Side-chain requirements of a nanobody against a Cellvibrionaceae globin

A surface that mixes exposed hydrocarbon with charged groups poses two chemical problems at once. A binder must cover the nonpolar parts closely enough to displace water, while supplying partners for any polar groups it buries. The target here, a globin from Cellvibrionaceae, presented such a surface, largely on helices. All structures and outcomes below express a prediction model's assessment of the interface, and none was measured in the laboratory.

Target sequence: MSHTKSQKMEEILELAANALGDITSLVLREFYQRCPEAKEMFSNLSYGNSTNLEASMVDAALYCMMNWIDRPLDVTSKLENAVPLHDYWNVPVEYCVKFQRAVFDVIKRAIEDQELHEFLGEIQQELVSTIENVSKVES

Starting nanobody sequence: QVQLVESGGGLVQAGGSLRLSCAASGISFRLSSMAWYRQDPGKQRALVARILLFNFTSYDDSVKGRFTISRDNAKNTVHLQMNSLKPEDTAVYYCNAFDWDSYQDYWGQGTQVTVSS

Predicted complex (target, then binder):
């Protein structure tokens, strides 16, 4: 019985969770190394305590990865309405692209199986490209 | 009706341990991210630990290596094992659930943790 794309993503997320555990610290280190200005921005948006915002952003990124395959329109809609969905996110949309990419990169490093690694790279390209397209939409 | 009921708080001496528990009902527990927050007087609630979908975890830097969050999907409970407690860990601790099925946050009533010198 062949694995569906959804089953492969679930396996990837379970493998990464078992290997990494505390993913938020790893993602934030990766993200802030790429976007150091974002650390002060997120601190200001959260009135000096960014821990809740940061954890919520990781949680949202994982949601997008989990649901991209079966619910791409739902994921797209949530990305387009990030501010209404989560007031305490209050994160500029362009940083959602960069943050999602950091999450993929951290998870990808935890995957040793060649087939799963390649699959994750394909989904990364699809989801990141979609986020970039949403980020260019003018109201 | 959603309920989150915390237990396991109390008074403990510095260096001691406590285990907080949160029993959840009325939510899609398997589709919920569960968390523990703390609140100090006059401040906003601050994340202590979160257990995400697929059991990814997230910890505040001040508790890493000392606190462990876990969940039991069969019993609809989330736990916070608090080791090597310090007086600065004294606070009211709240259970939180974000139910990804309903897109709703839910909060418990809180449990007091007091760490004496």
């Amino acid at each position: 019985m062949s694995h569906t794309k959804s089953q492969k993503m679930e396996e990837i997320l379970e493998l990464a969770a078992n290997a990494l555990g505390d993913i938020t610290s790893l993602v934030l280190r990766e993200f802030y190394q790429r976007c150091p200005e974002a650390k002060e921005m997120f601190s200001n948006l959260s009135y000096g305590n960014s821990t809740n915002l940061e954890a919520s952003m990781v949680d949202a990124a994982l949601y997008c990865m989990m649901n991209w395959i079966d619910r791409p329109l739902d994921v797209t809609s949530k990305l387009e309405n990030a501010v209404p969905l989560h007031d305490y996110w209050n994160v500029p949309v362009e940083y959602c692209v960069k943050f999602q990419r950091a999450v993929f990169d951290v998870i990808k490093r935890a995957i040793e199986d060649q087939e799963l690694h390649e699959f994750l790279g394909e989904i990364q390209q699809e989801l990141v490209s979609t986020i970039e397209n949403v980020s260019k939409v003018e109201s | 009706q959603v309920q989150l009921v915390e237990s396991g708080g109390g008074l403990v001496q510095a260096g001691g341990s406590l285990r907080l528990s949160c029993a959840a009902s009325g939510i899609s527990f398997r589709l919920s991210s569960m968390a523990w927050y703390r609140q100090d007087p006059g401040k906003q609630r601050a994340l202590v630990a979160r257990i995400l979908l697929f059991n990814f975890t997230s910890y505040d830097d001040s508790v890493k290596g000392r606190f462990t969050i876990s969940r039991d999907n069969a019993k609809n409970t989330v736990h916070l094992q608090m080791n090597s407690l310090k007086p600065e860990d004294t606070a009211v601790y709240y259970c939180n659930a974000f139910d990804w099925d309903s897109y709703q946050d839910y909060w418990g009533q809180g449990t007091q943790v007091t760490v004496s010198s």

Residues are numbered sequentially along each chain, without an antibody numbering scheme. In the starting model, the nanobody's CDR2 loop lay across a nonpolar patch that included target L13, A16, A17, I23 and L62. Binder S33 in CDR1 and W100 in CDR3 hydrogen-bonded to target D59, while framework residues met target T51 and N52. Every mutation was made in the nanobody, on the best design so far, and judged against that design.

1. S58V, in CDR2, left predicted binding essentially unchanged. The serine had hydrogen-bonded to target T24, whereas valine, lacking a hydroxyl, rested against target T24 and A55. Either the hydrogen bond was worth little or the added nonpolar contact offset its loss. The starting design was retained.

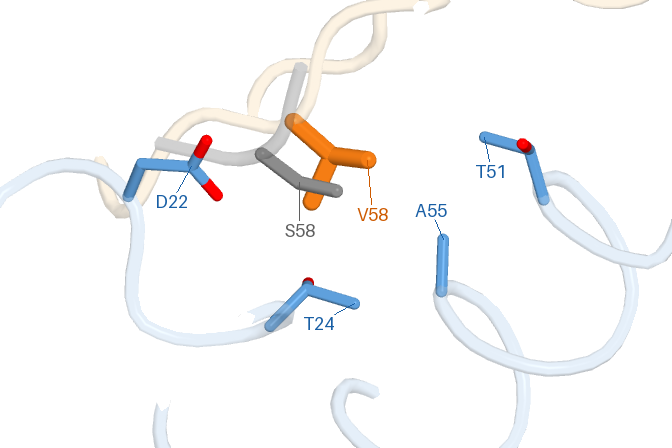
S58V is shown near target D22, T24, T51 and A55, with the old side chain in gray, the new one in orange and target residues in blue. Only one of the repeated predictions is pictured each time, with dashes for its possible hydrogen bonds; only those that persist from model to model count as bonds in the text.

2. With L31F in CDR1, predicted binding was greatly improved. Leucine had made no consistent contact, but phenylalanine lay against target Y63, M66 and N67. Its broad, nonpolar ring probably covered a surface that leucine could not hold. Elsewhere, binder R50 gained a salt bridge to target D59 and binder D101 a hydrogen bond to target Y63, although CDR2 gave up some contacts. This variant became the best design so far.

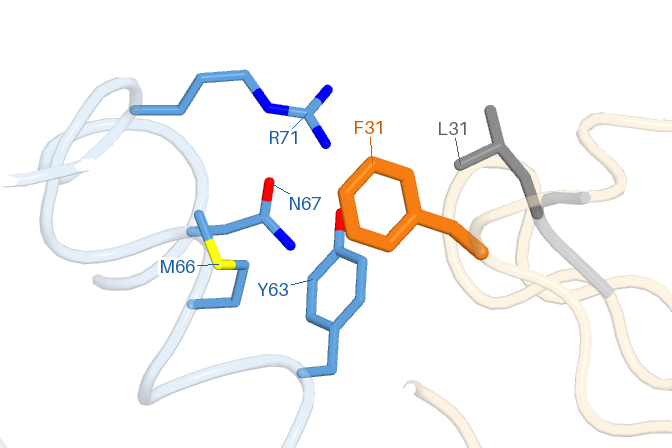
L31F is shown with target Y63, M66, N67 and R71.

3. The double mutation S33N/L52Q, spanning CDR1 and CDR2, was predicted to bind far worse. Asparagine preserved the hydrogen bond from position 33 to target D59. Glutamine bonded to target T24 and D59 but abandoned the leucine's packing against target V58 and L62, and two backbone hydrogen bonds from CDR2 disappeared. Trading nonpolar contact for an amide that is costly to remove from water may explain the result, but neither mutation was tested alone. Both were discarded.

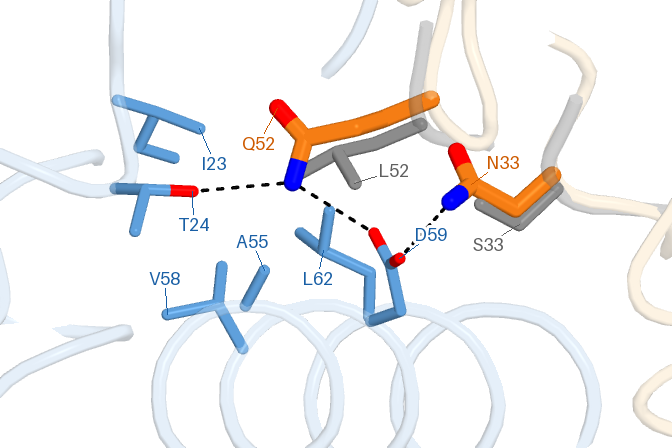
S33N and L52Q are shown among target I23, T24, A55, V58, D59 and L62.

4. R30S, in CDR1, scored far below the best design so far. Arginine had formed a salt bridge with target E10, and the short, neutral serine found no lasting partner. Binder F31 also lost contact with target N67, and binder D101 its hydrogen bond to target Y63. The charge pair may therefore have helped to position the neighbouring loops, and arginine was kept.

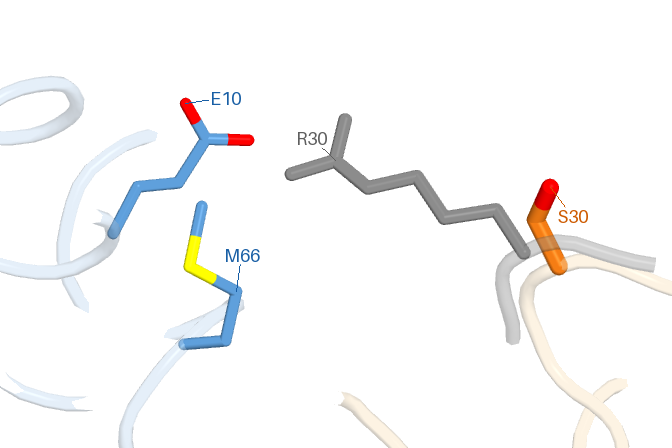
R30S is shown beside target E10 and M66.

5. The CDR3 variant D105E was expected to be a stronger binder. Neither aspartate nor glutamate touched the target consistently, so the contacts did not explain the gain. The mutation preserved the charge and added one methylene group, and any effect on the loop's shape remained conjecture. E105 was carried forward in the new best design so far.

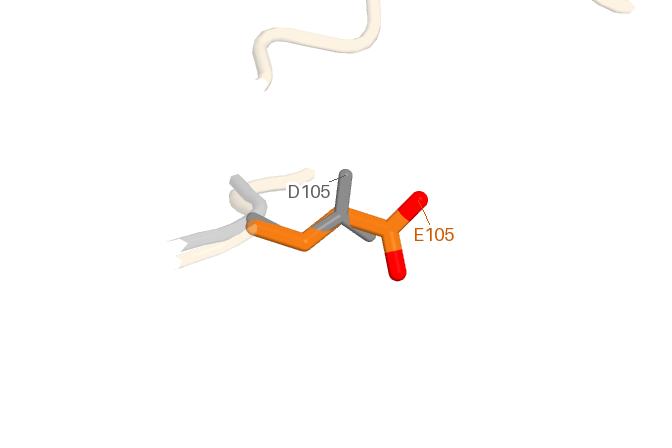
D105E is shown with no target residue close enough to be drawn.

6. Predicted binding was reduced by L53V in CDR2. Leucine had packed against target Y63 while its backbone hydrogen-bonded to target D59. Valine lost both interactions and touched target M66 instead, and binder T57 lost its backbone bond to target G21. Being shorter and branched next to the main chain, valine plausibly fitted this part of the loop less well despite its similar hydrophobicity. Leucine remained.

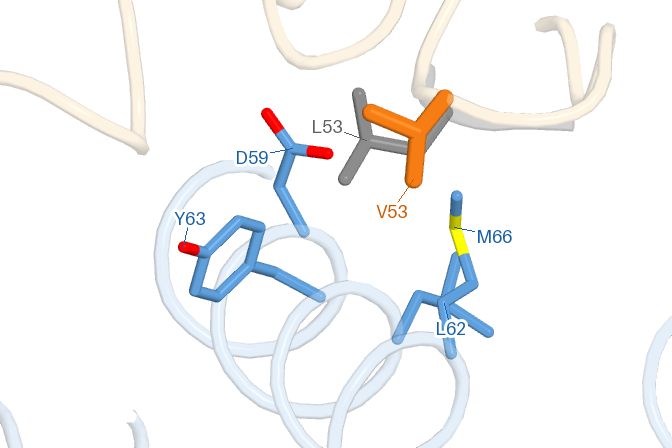
L53V is shown with target D59, L62, Y63 and M66.

7. T57V, also in CDR2, made no appreciable difference to predicted binding. Threonine had shared a backbone-to-backbone hydrogen bond with target G21, while the similarly shaped valine only grazed target G21 and D22. Binder W100 picked up a contact with target S56. Neither the hydroxyl nor that backbone bond appeared essential, but the variant offered no advantage and was not adopted.

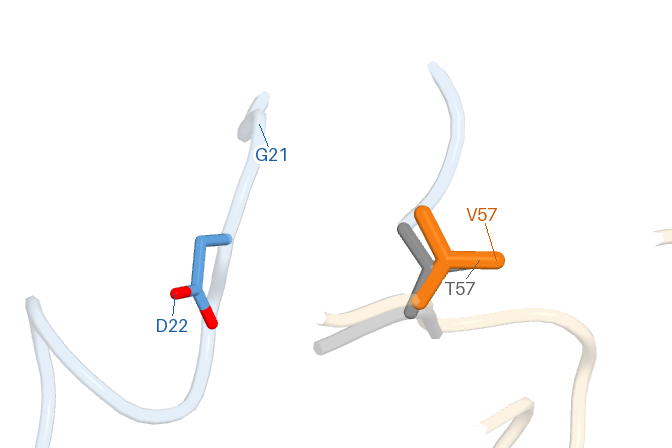
T57V is shown next to target G21 and D22.

8. For D101Y in CDR3, predicted binding was much weaker. Aspartate had hydrogen-bonded to target Y63 and formed a salt bridge with target R71. The variant could not be placed on the target with confidence, so no contacts could be assigned to tyrosine. Replacing a compact carboxylate with a bulky, neutral ring presumably removed the charge pair and may have crowded the site. D101 was preserved.

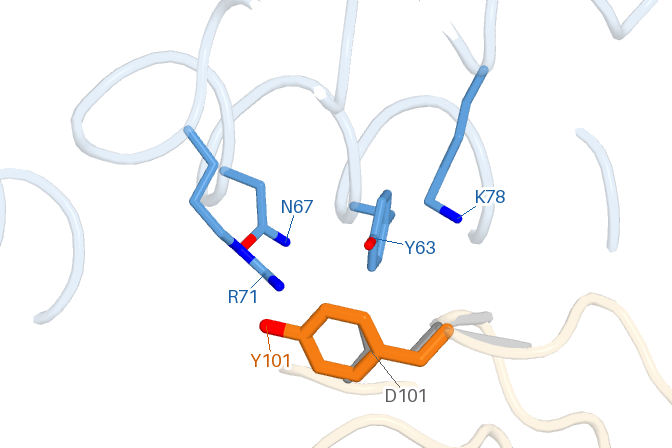
D101Y is laid onto the earlier design's pose, with target Y63, N67, R71 and K78.

9. F31H, in CDR1, was expected to be a much weaker binder. Where phenylalanine had covered target Y63, M66 and N67, histidine merely brushed target N67 and R71. The salt bridge between binder R30 and target E10 was also lost. Aromatic character alone seemed insufficient, probably because the smaller, more polar imidazole was a poor match for the methionine and tyrosine side chains. The mutation was rejected.

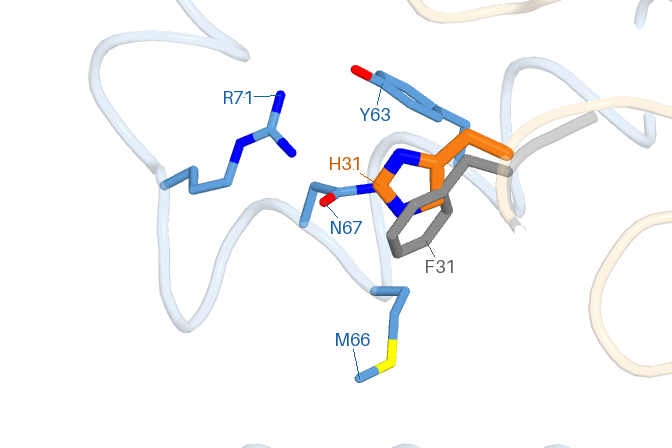
F31H is shown with target Y63, M66, N67 and R71.

10. The CDR2 variant S58T scored about level with the best design so far. Serine by now made only glancing contact with target D22 and T24, and threonine formed a hydrogen bond to D22. An exposed hydrogen bond often gains little because it replaces bonds to water. Together with S58V, this suggested a position tolerant of small side chains, polar or not. Serine was left in place.

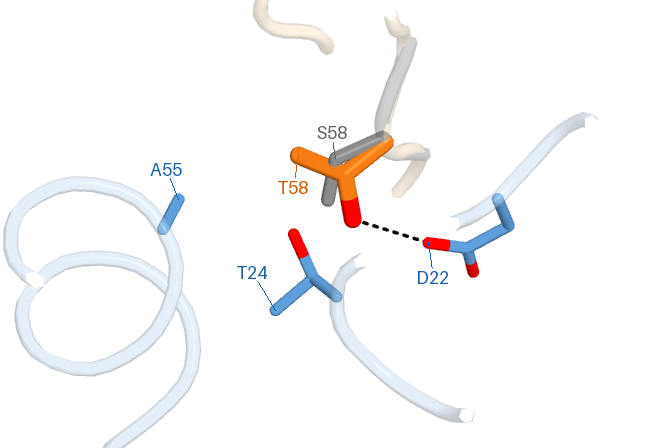
S58T is shown near target D22, T24 and A55.

11. Y103G, in CDR3, was predicted to bind worse. Although tyrosine had touched target K78 in the starting model, it had no persistent contact at this stage, and neither did glycine. The backbone of binder W100 even gained a hydrogen bond to target K78. The contacts thus gave no reason for the decline, though glycine may have made the loop too flexible. The variant was set aside.

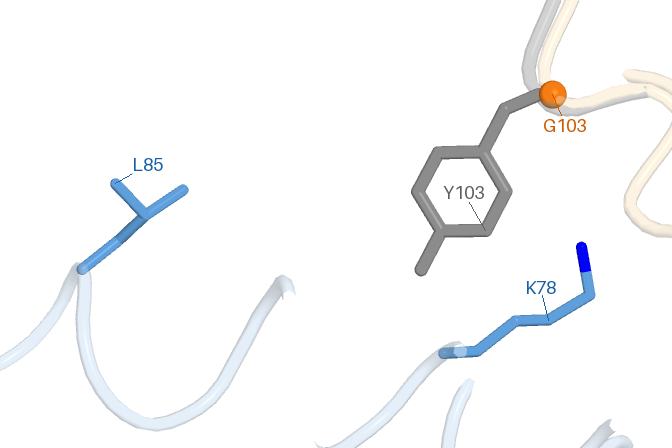
Y103G is shown with target K78 and L85.

12. F56L, in CDR2, sharply reduced predicted binding. Phenylalanine had occupied the patch formed by target L13, A16, A17, I23 and L62, and with leucine the model found no reliable arrangement of the complex. The small alanine side chains probably left room for a flat ring that leucine could not adequately replace. F56 was retained.

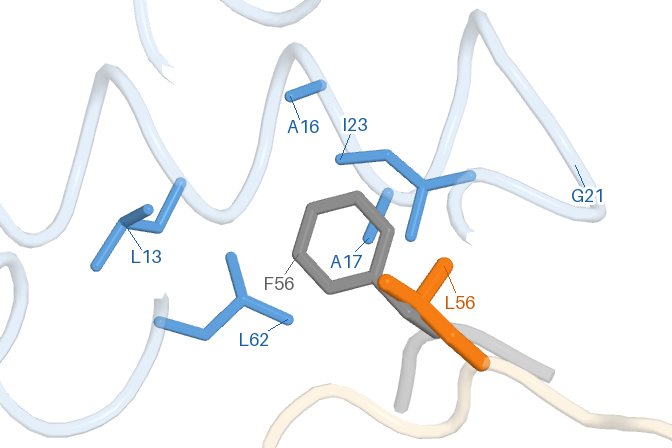
F56L is shown among target L13, A16, A17, G21, I23 and L62.

13. Combining mutations in CDR2 and CDR3, F54G/Y103L scored far above the best design so far. F54 had packed against target L13, L62 and M66, whereas glycine scarcely touched the target. Its neighbour, binder L53, now reached target L62 and M66, and position 103 still made no steady contact. Removing the ring may have freed space for L53, or glycine may have eased the turn of the loop. Since neither mutation was isolated, the gain could not be assigned to either. Both were carried forward.

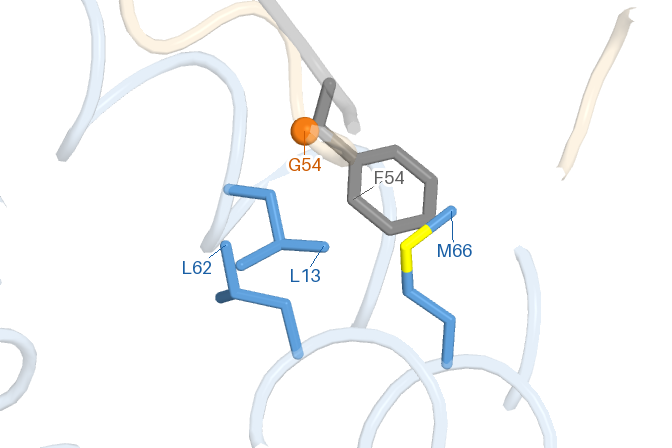
F54G is shown with target L13, L62 and M66.

14. With L53F in CDR2, predicted binding was far weaker. Phenylalanine touched the same target residues as leucine, L62, Y63 and M66, but lacked the backbone hydrogen bond to target D59. Nearby contacts were rearranged, with binder R50 exchanging its bond to target N52 for a salt bridge to D59. Both valine and phenylalanine had now lost the backbone bond, suggesting that leucine's particular shape allowed packing and hydrogen bonding together. Leucine was again kept.

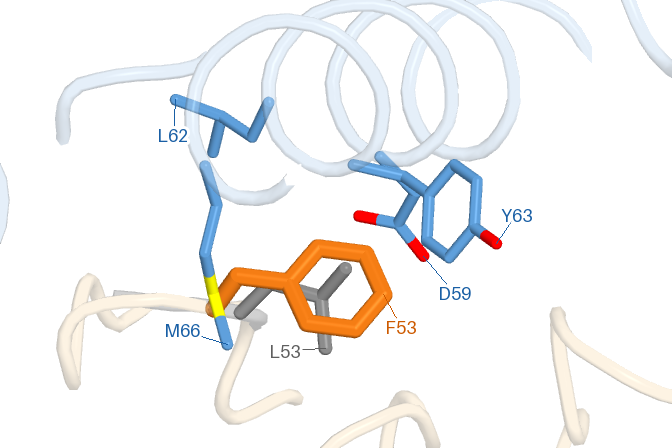
L53F is shown with target D59, L62, Y63 and M66.

15. Predicted binding was practically unchanged by F31Y in CDR1. Tyrosine lay against target Y63, M66 and N67, just as phenylalanine had, and its hydroxyl added no evident interaction. Set beside leucine and histidine, this pointed to the six-membered ring as the useful feature. Phenylalanine stayed.

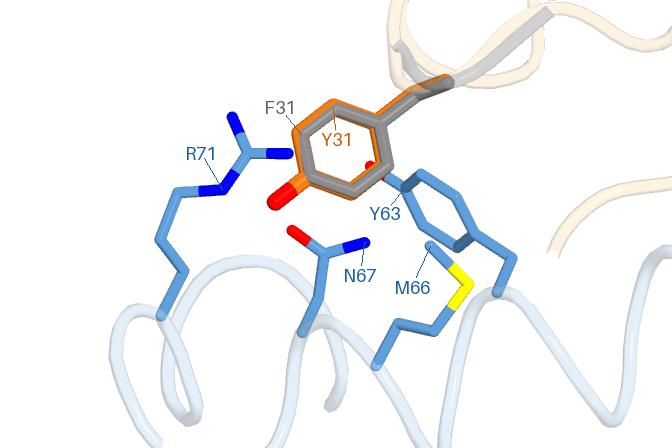
F31Y is shown with target Y63, M66, N67 and R71.

16. F56L, now made in the design carrying F54G/Y103L, was predicted to bind far worse. Leucine held on to target A16, A17, I23 and L62 but no longer reached target L13. Binder F31 also left target Y63, M66 and N67 for R71. Poorer filling of the patch may thus have shifted the nanobody enough to disturb CDR1, and the mutation was not adopted.

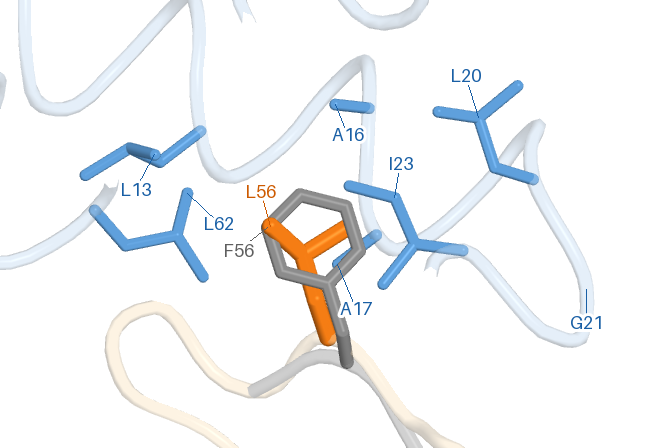
F56L is shown among target L13, A16, A17, L20, G21, I23 and L62.

The best design overall was variant 13, which carried L31F/F54G/Y103L/D105E. It was predicted to bind far better than the starting nanobody, and its interface was modelled with confidence.

Final sequence: QVQLVESGGGLVQAGGSLRLSCAASGISFRFSSMAWYRQDPGKQRALVARILLGNFTSYDDSVKGRFTISRDNAKNTVHLQMNSLKPEDTAVYYCNAFDWDSLQEYWGQGTQVTVSS

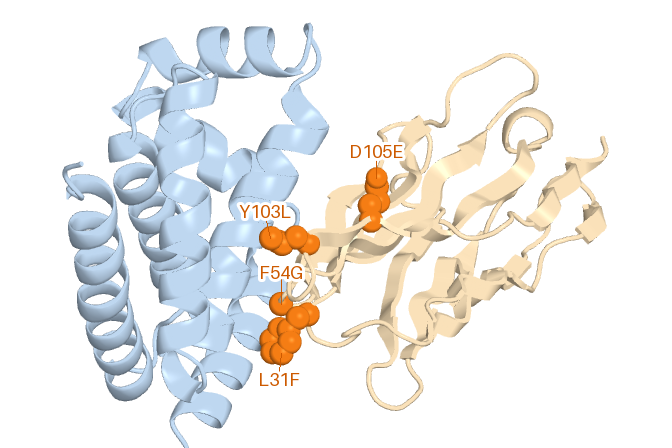
The whole final complex is shown with the target in pale blue, the binder in pale orange and the side chains that differ from the start as orange spheres.

The predictions favored a binder with two well-placed aromatic rings: phenylalanine at 56 against target L13, A16, A17, I23 and L62, and phenylalanine or tyrosine at 31 against target Y63, M66 and N67. They preferred leucine at 53, packing on the target while its backbone bonded to D59. They also favored arginine at 30 and aspartate at 101, which paired with target E10 and R71, although the E10 bridge was not among the final model's contacts. Binder S33 and W100 hydrogen-bonded to target D59, with binder L52 packed alongside, but none of the three was varied alone. Positions 57 and 58 tolerated the small substitutions tried. Glycine at 54 and leucine at 103 were supported only as a pair, and glutamate at 105 was favored without a contact to explain it.

The changes to avoid, according to the predictions, were leucine at 56, leucine or histidine at 31, valine or phenylalanine at 53, glycine at 103, the S33N/L52Q combination, and loss of the charged side chains at 30 and 101. On this surface they favored closely fitted nonpolar side chains flanked by complementary charges over added bulk or extra side-chain hydrogen bonds.